# Side-chain changes in a minibinder against a Roseobacteraceae tetratricopeptide repeat protein

Target, a tetratricopeptide repeat-containing protein from Roseobacteraceae (possibly a single domain of it): MIFDAATGKCVAPKDSRLDDDNRYDAVREFAYAGQYGDAIAALDAMSEQDSDRVLTYRGFLARKTGDVDAGMAYYRAALEKNPDNLLVRSYMGQALVEMGNLPAAREQLTEIRMRGGRTSWPEFALRSAIEQGGTFSY

Starting binder, 66 residues in three helices: SKQTERYREALEVVRAEKEKAETTGKEPHLSMSLLDLMEEFLEKYLRGEVTEKDKNSEKIVKRIMQ

Modelled complex:
């Protein structure tokens, strides 16, 4: 169920009153609330399925639900669609930290910075993950 | 503390992201509702005002920042 602000009611993910921007908002809200099943249902309801924003969150949700290899494949597909997607570079870098590959994670941080992402949330999130992973990885 | 310093920087970044979205009209990297939630929680944390009713917000912020 997705909240429809125009009516003040929760509606089905495919309800005709919603567009893909509404569904995408719901994907993000569910993902960060840890409601991964609801996030997947909202993603599945979107008309677009090959855009970088959809592939980003398929990667995020695959990773968070335990399929890291699928997550990485989705992230790479998202970057193929849009190499300037800073959020997906950040998520991929964070996954690389979790896998112990700090050099590859640092490469993504550099890419974020060079693509206009200085002082952005994607940069901060990845830098923070690298700093924590560098402390605990040994 | 290191967490306090990290949270102070996170708050600065959240505020900058919100301001950029408002002034440019471009979609923020995180949703505006999530940025609002983060800003409110981080402000409370830095003022020492976090209480038991902030537990859900704390979980969300930690998930984002992990």
């Amino acid at each position: 169920m997705i909240f429809d602000a125009a009516t003040g009611k929760c509606v089905a993910p495919k309800d005709s009153r919603l567009d893909d921007d509404n569904r995408y908002d719901a994907v993000r809200e569910f993902a960060y609330a840890g409601q991964y099943g609801d996030a997947i249902a909202a993603l599945d309801a979107m008309s677009e399925q090959d855009s970088d924003r959809v592939l980003t969150y398929r990667g995020f949700l695959a990773r968070k639900t335990g399929d890291v290899d699928a997550g990485m494949a989705y992230y790479r597909a998202a970057l193929e669609k849009n190499p300037d997607n800073l959020l997906v570079r950040s998520y991929m870098g964070q996954a690389l930290v979790e896998m112990g590959n700090l050099p590859a994670a640092r490469e993504q941080l550099t890419e974020i910075r060079m693509r206009g992402g200085r002082t952005s949330w994607p940069e901060f999130a990845l830098r923070s993950a690298i700093e924590q992973g560098g402390t605990f990885s040994y | 503390s290191k967490q306090t310093e990290r949270y102070r920087e996170a708050l600065e970044v959240v505020r900058a992201e919100k301001e950029k979205a408002e002034t440019t009209g471009k979609e923020p990297h995180l949703s505006m509702s999530l940025l609002d939630l983060m800003e409110e929680f981080l402000e409370k944390y830095l003022r020492g005002e976090v209480t038991e009713k902030d537990k859900n917000s704390e979980k969300i912020v930690k998930r984002i920042m992990q």

The site comprised two mainly helical stretches of the target. One, from D21 to Y36, presented Y32 beside the charged D25, R28 and E29. The other, from T119 to E131, presented the aromatic W121 and F124. All structures and binding effects were computed rather than measured, and may be mistaken.

Each variant was built on and compared with the baseline, the best design up to that point.

## Helix 1 and the loop that follows it

The first variant, A10S, added a hydroxyl to a binder alanine that rested on target F124. In the model, it appeared to leave the binder no better or worse at binding, and it was not kept. Serine lay against the same ring, which suggested that either small side chain fitted.

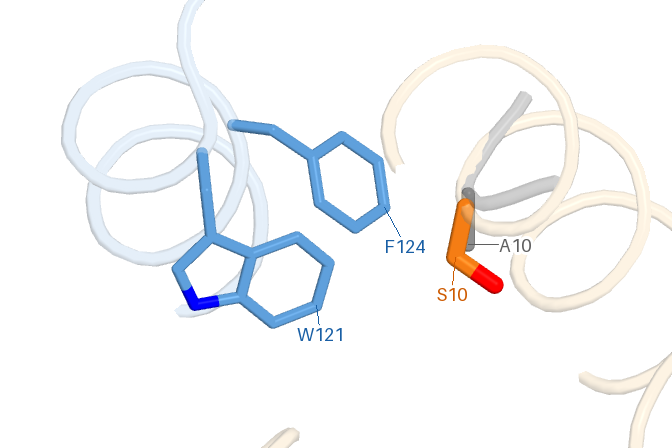
Binder A10S near target W121 and F124, with the old side chain gray, the new one orange and target residues blue. These views use one predicted model apiece and draw its polar contacts as dashes; the text counts only contacts that most of the models share.

E17L replaced a binder glutamate that lay against target S120 and W121 and hydrogen-bonded to the W121 backbone. The predicted call was that binding fell sharply, so E17 stayed. Leucine still touched W121 but lost S120 and the hydrogen bond, and binder V14 lost its contact with W121. Hydrocarbon alone apparently could not replace a polar group at this stretch of backbone.

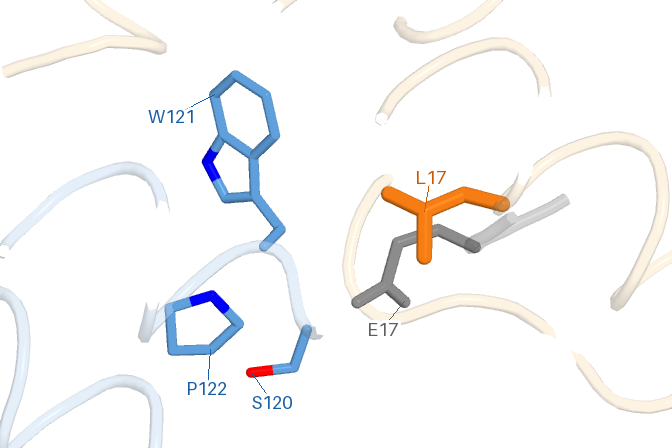
Binder E17L with target S120, W121 and P122.

H29L, S33R and Q66N came together. Binder H29 had contacted target L86 and P122, S33 had hydrogen-bonded to target E29, and Q66 had grazed target Q94. For this variant, predicted association was on par with the baseline, which was retained. L29 kept P122, lost L86 and made a backbone hydrogen bond to target R28. R33 formed a salt bridge with target E29, and N66 made backbone hydrogen bonds to target R63 and K64. Gains and losses may have cancelled.

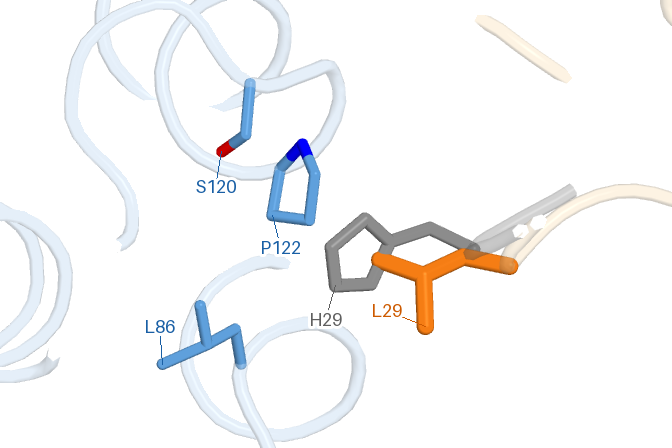
Binder H29L with target L86, S120 and P122.

R6K exchanged a binder arginine, hydrogen-bonded to target S128, for another positive residue. It seemed favorable to predicted binding, and the variant became the baseline. In this structure the lysine only brushed target F124, S128 and Q132, so its contacts did not explain the gain.

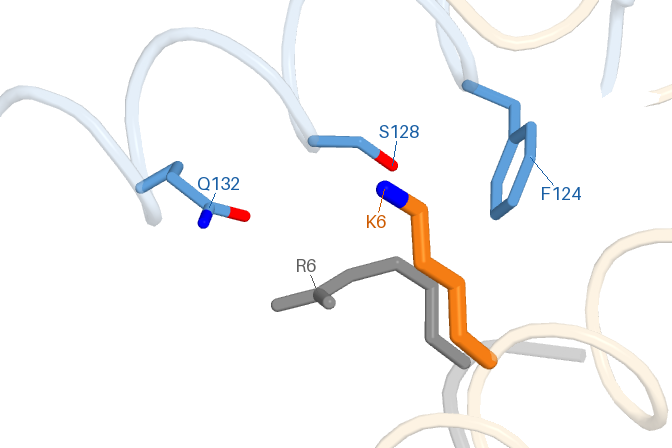
Binder R6K with target F124, S128 and Q132.

## The surfaces around target Y32 and W121

E17D, L30R and L34F were combined next. Binder E17 had bonded to the target's W121 backbone, L30 had contacted target Y32 and W121, and L34 had contacted target R28 and Y32. In the model, the combination appeared to leave the binder far worse at binding, and it was discarded. D17 kept the hydrogen bond but no longer packed against W121. R30 traded Y32 for target L87, while F34 touched Y32 and W121. A shortened acid, a charge among aromatic rings or added bulk could each have been responsible.

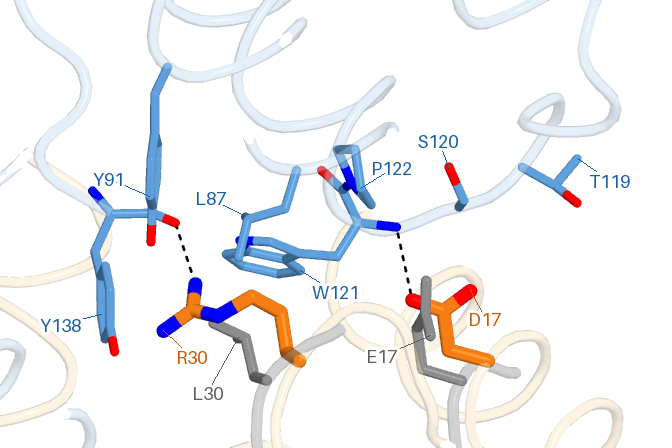
Binder L30R and E17D with target residues including L87, S120 and W121.

L34A trimmed the binder leucine lying against target R28 and Y32. The computed call was that binding rose, and A34 entered the baseline. Alanine kept only Y32, a contact that binder I60 lost. However, binder S31 gained a backbone hydrogen bond to Y32, and binder R63 settled against target A33. The smaller side chain probably let its neighbors sit more closely on the target.

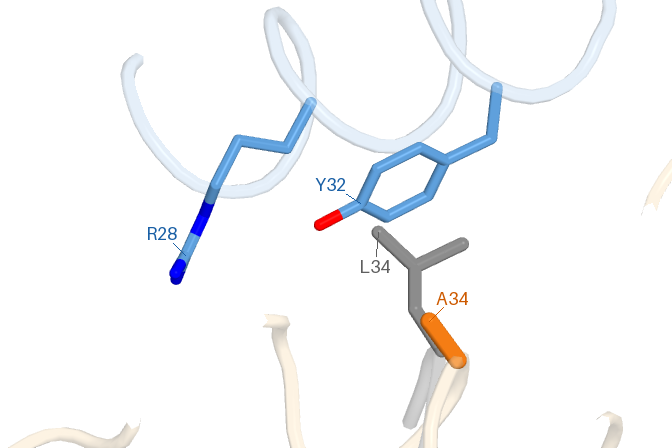
Binder L34A with target R28 and Y32.

V13A shortened a binder valine that touched target W121 and F124. With this mutation, predicted association matched the baseline, and valine was retained. Alanine still reached both rings, so the extra methyl groups of valine seemed dispensable.

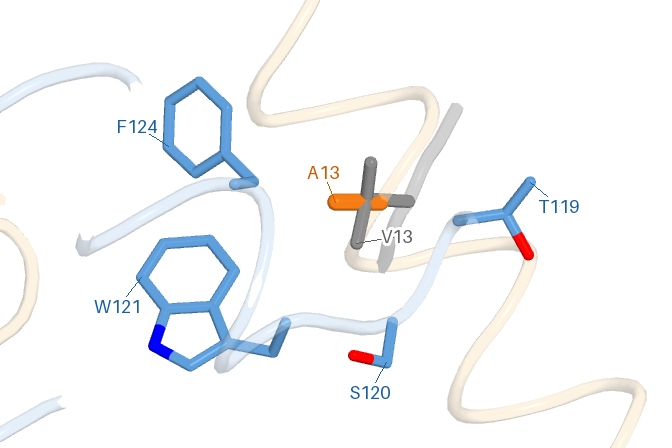
Binder V13A with target T119, S120, W121 and F124.

S31T, S33G and K53A were introduced together. Binder S31 and S33 had each hydrogen-bonded to target E29, S31 also had its backbone bond to Y32, and K53 had no persistent target contact. The set seemed favorable to modelled binding, and all three mutations were carried forward. T31 preserved the serine's bonds while packing against target D25, R28, E29 and Y32. G33 only skimmed E29, and A53 remained out of contact. Binder E27 gained contact with target Y24 and a salt bridge to target R53, though it also approached the like-charged D21. Threonine's added methyl was a plausible source of the gain, but no variant isolated it.

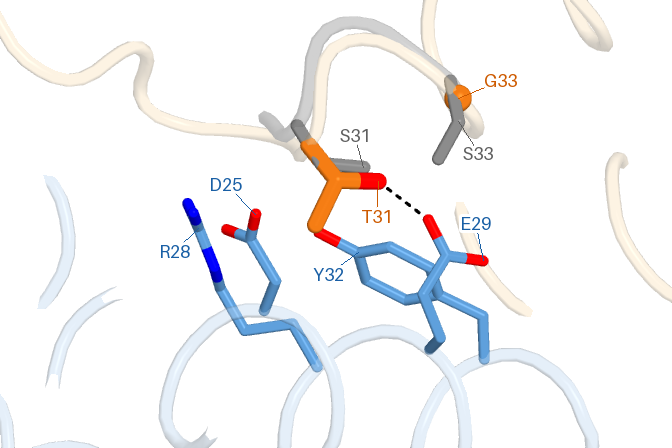
Binder S31T and S33G with target D25, R28, E29 and Y32.

## Polar side chains along the interface

E17K reversed the charge of the binder glutamate bonded to the target's W121 backbone. In the model, it appeared to leave the binder much worse at binding, and it was rejected. No reliable bound arrangement emerged, so there were no new contacts to read. Lysine cannot accept a hydrogen bond as a carboxylate does, which may have contributed.

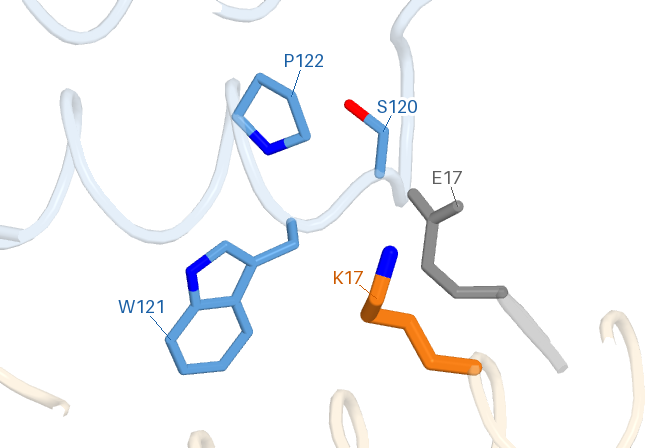
Binder E17K with target S120, W121 and P122.

K20S shortened a binder lysine that only glanced off target T119 and S120. The predicted call was that binding stayed flat, and the baseline stood. Serine made no lasting contact, suggesting that the lysine had contributed little.

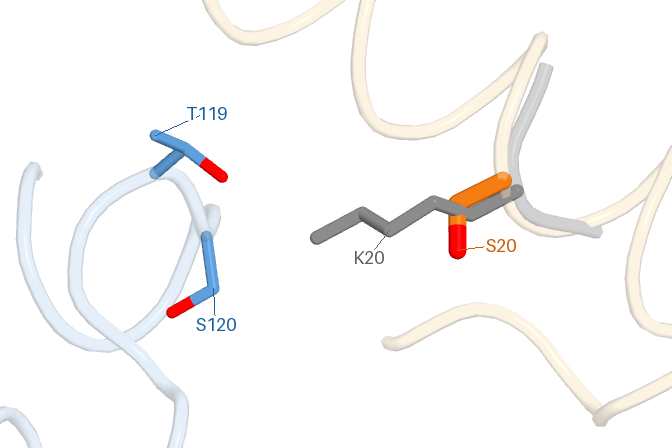
Binder K20S with target T119 and S120.

T31I replaced the binder threonine that packed against target D25, R28, E29 and Y32 and hydrogen-bonded to E29 and Y32. For this variant, predicted association was strongly disfavored relative to the baseline, so T31 remained. Isoleucine touched the same residues but made neither hydrogen bond, and binder E27 lost target Y24 and R53. This charged patch evidently called for a hydroxyl, which serine and threonine had both supplied.

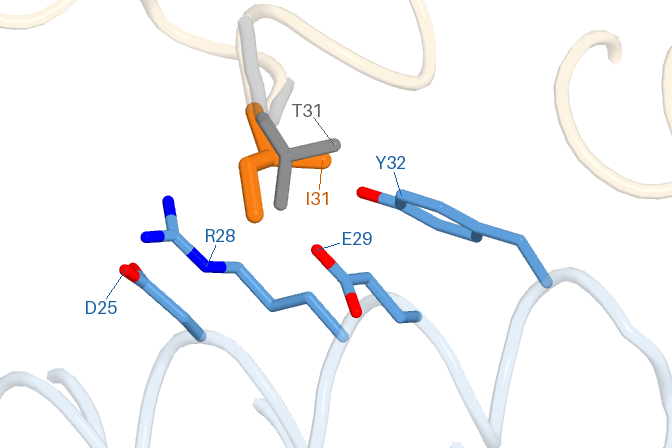
Binder T31I with target D25, R28, E29 and Y32.

V14T, K20L and R63K formed the next variant. Binder V14 had rested on target W121, and K20 had brushed T119 and S120. Binder R63 had lain along target Y32, A33 and G34, hydrogen-bonding to the Y32 and A33 backbone. The combination seemed unfavorable to predicted binding and was dropped. T14 scarcely reached W121, L20 had no stable contact, and K63 kept only G34. Arginine's guanidinium can bridge neighboring backbone carbonyls more readily than lysine's amine, so R63K was a likely cause, although V14T may have shared the blame.

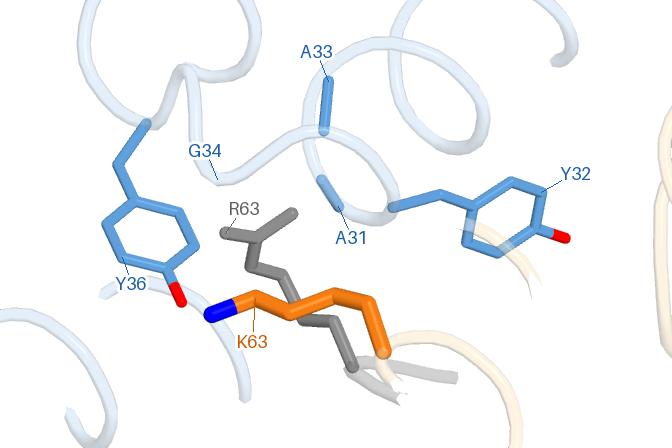
Binder R63K with target A31, Y32, A33, G34 and Y36.

## The two ends of the binder

K6R restored the original binder arginine. In the current baseline, the lysine touched target F124, hydrogen-bonded to S128 and formed a salt bridge with E131. In the model, the reversal appeared to leave binding no better or worse, and K6 was kept. Arginine bonded to S128 and lay against target Q132. The earlier advantage of lysine thus seemed to depend on the rest of the design.

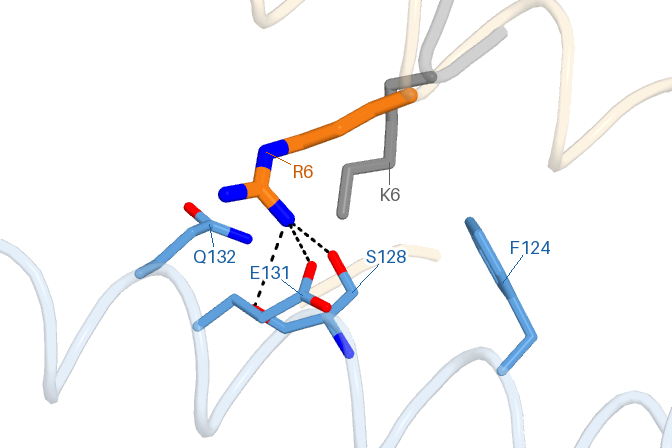
Binder K6R with target F124, S128, E131 and Q132.

Q66M changed the binder's terminal glutamine, which lightly touched target Q94. The computed call was that binding held level, and the mutation was not adopted. Methionine only grazed target K64 and Q94, as might be expected of a loosely held chain end.

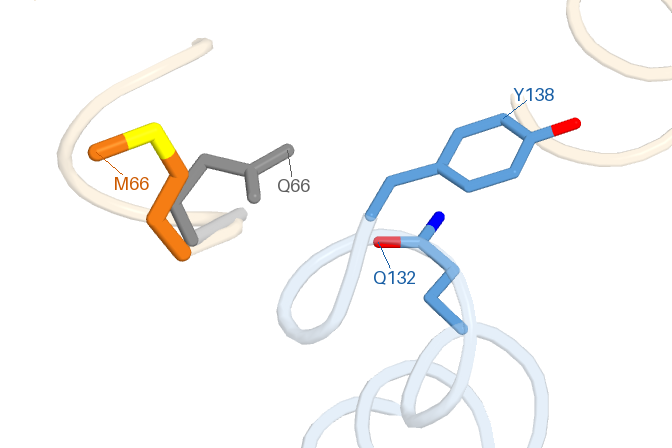
Binder Q66M with target Q132 and Y138.

K6R and Q66M were then joined with E17V. Binder K6 had engaged target F124, S128 and E131, Q66 had skimmed Q94, and E17 had contacted S120 and W121, bonding to the latter's backbone. For this variant, predicted association was heavily disfavored, and the baseline was unchanged. R6 bonded to target S128 and Q132, and M66 packed against target F136 and Y138, but V17 hardly reached W121 and made no hydrogen bond. Since the other two mutations had each been neutral alone, E17V was the probable cause.

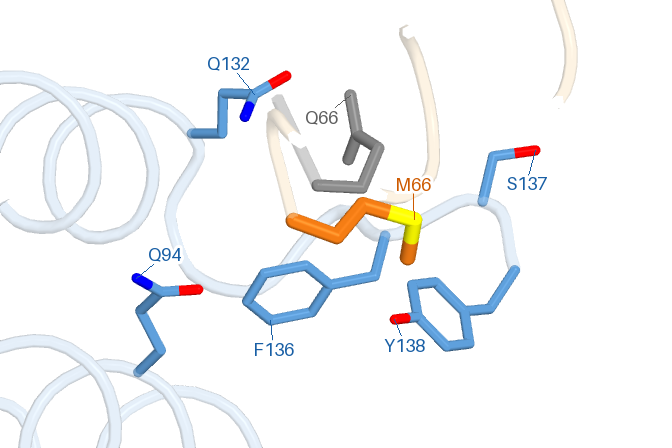
Binder Q66M with target Q94, Q132, F136, S137 and Y138.

## Residues facing the aromatic rings

L30K introduced a charge where the binder's leucine contacted target Y32 and W121. It seemed unfavorable to modelled binding, and leucine was retained. Lysine still touched both rings, but binder I64 lost W121 and binder R63 lost its bond to the target's A33 backbone. A charged group probably suited this nonpolar surface poorly, consistent with the earlier variant containing L30R.

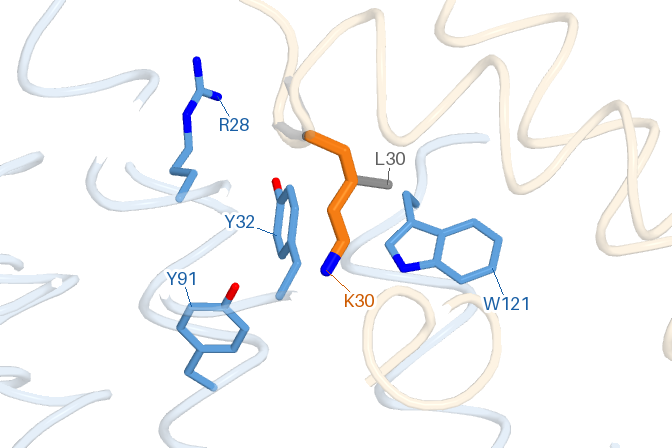
Binder L30K with target R28, Y32, Y91 and W121.

E9Q neutralized a binder glutamate that lay on target F124 and formed a salt bridge with R127. In the model, it appeared to leave binding about as it was, and it was not kept. Glutamine retained F124 and hydrogen-bonded to R127, while binder K6 lost its contacts with F124, S128 and E131. Neither the salt bridge nor those lysine contacts seemed essential.

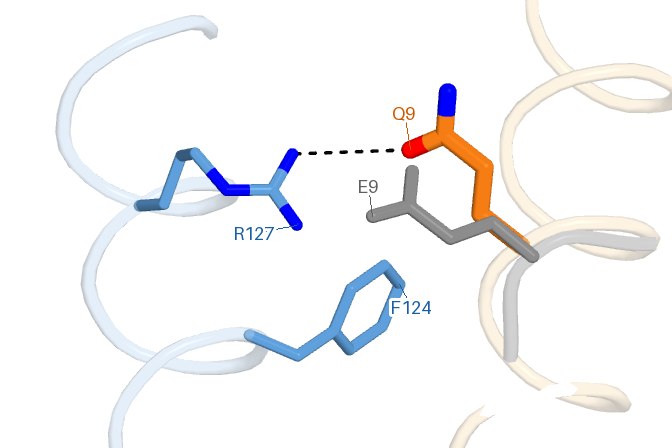
Binder E9Q with target F124 and R127.

V14I enlarged the binder valine resting on target W121. The predicted call was that binding was unchanged, and valine stayed. Isoleucine met the same ring, and its extra carbon apparently added nothing useful.

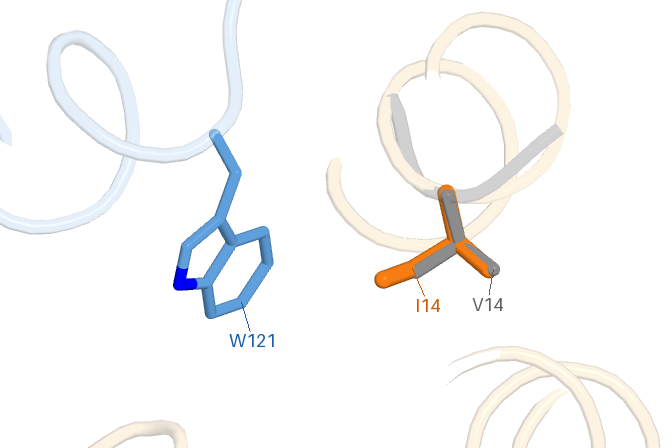
Binder V14I with target W121.

## What the target favors

The best design carried R6K, S31T, S33G, L34A and K53A. It was predicted to bind far better than the starting binder, with a confidently modelled interface.

Final sequence: SKQTEKYREALEVVRAEKEKAETTGKEPHLTMGALDLMEEFLEKYLRGEVTEADKNSEKIVKRIMQ

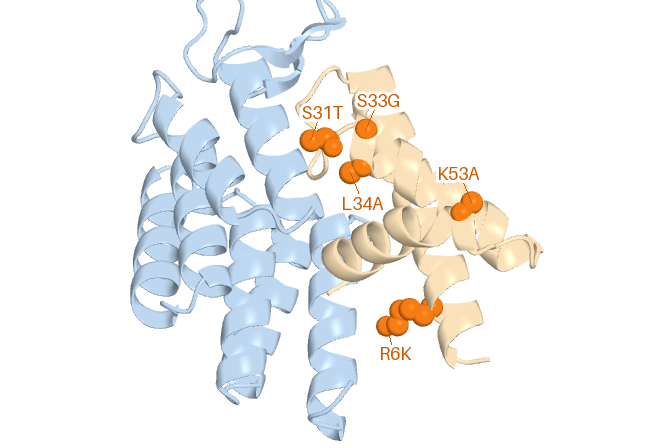
The final complex, with the target pale blue, the binder pale orange and side chains that differ from the start as orange spheres.

The predictions favored nonpolar cover for the target's aromatic rings. Binder L30 and I64 spanned Y32 and W121, while A10, V13, V14, M38 and M65 lay on W121, F124 or both; M38, I64 and M65 were never varied. Alanine was preferred to leucine at binder position 34, whereas positions 10, 13 and 14 tolerated modest changes in size.

The predictions also favored particular polar groups: glutamate at binder position 17 for the target's W121 backbone, and a small hydroxyl-bearing residue at 31 for target E29, with threonine in the best design. On less direct evidence, they favored arginine at 63 for the backbone of target Y32 and A33. Binder position 6 accepted lysine or arginine in the final background, and positions 9, 20 and 66 tolerated the single changes tried.

The changes to avoid, according to the predictions, were a hydrophobic or positive residue at binder position 17, a purely hydrophobic one at 31, and a positive charge at 30.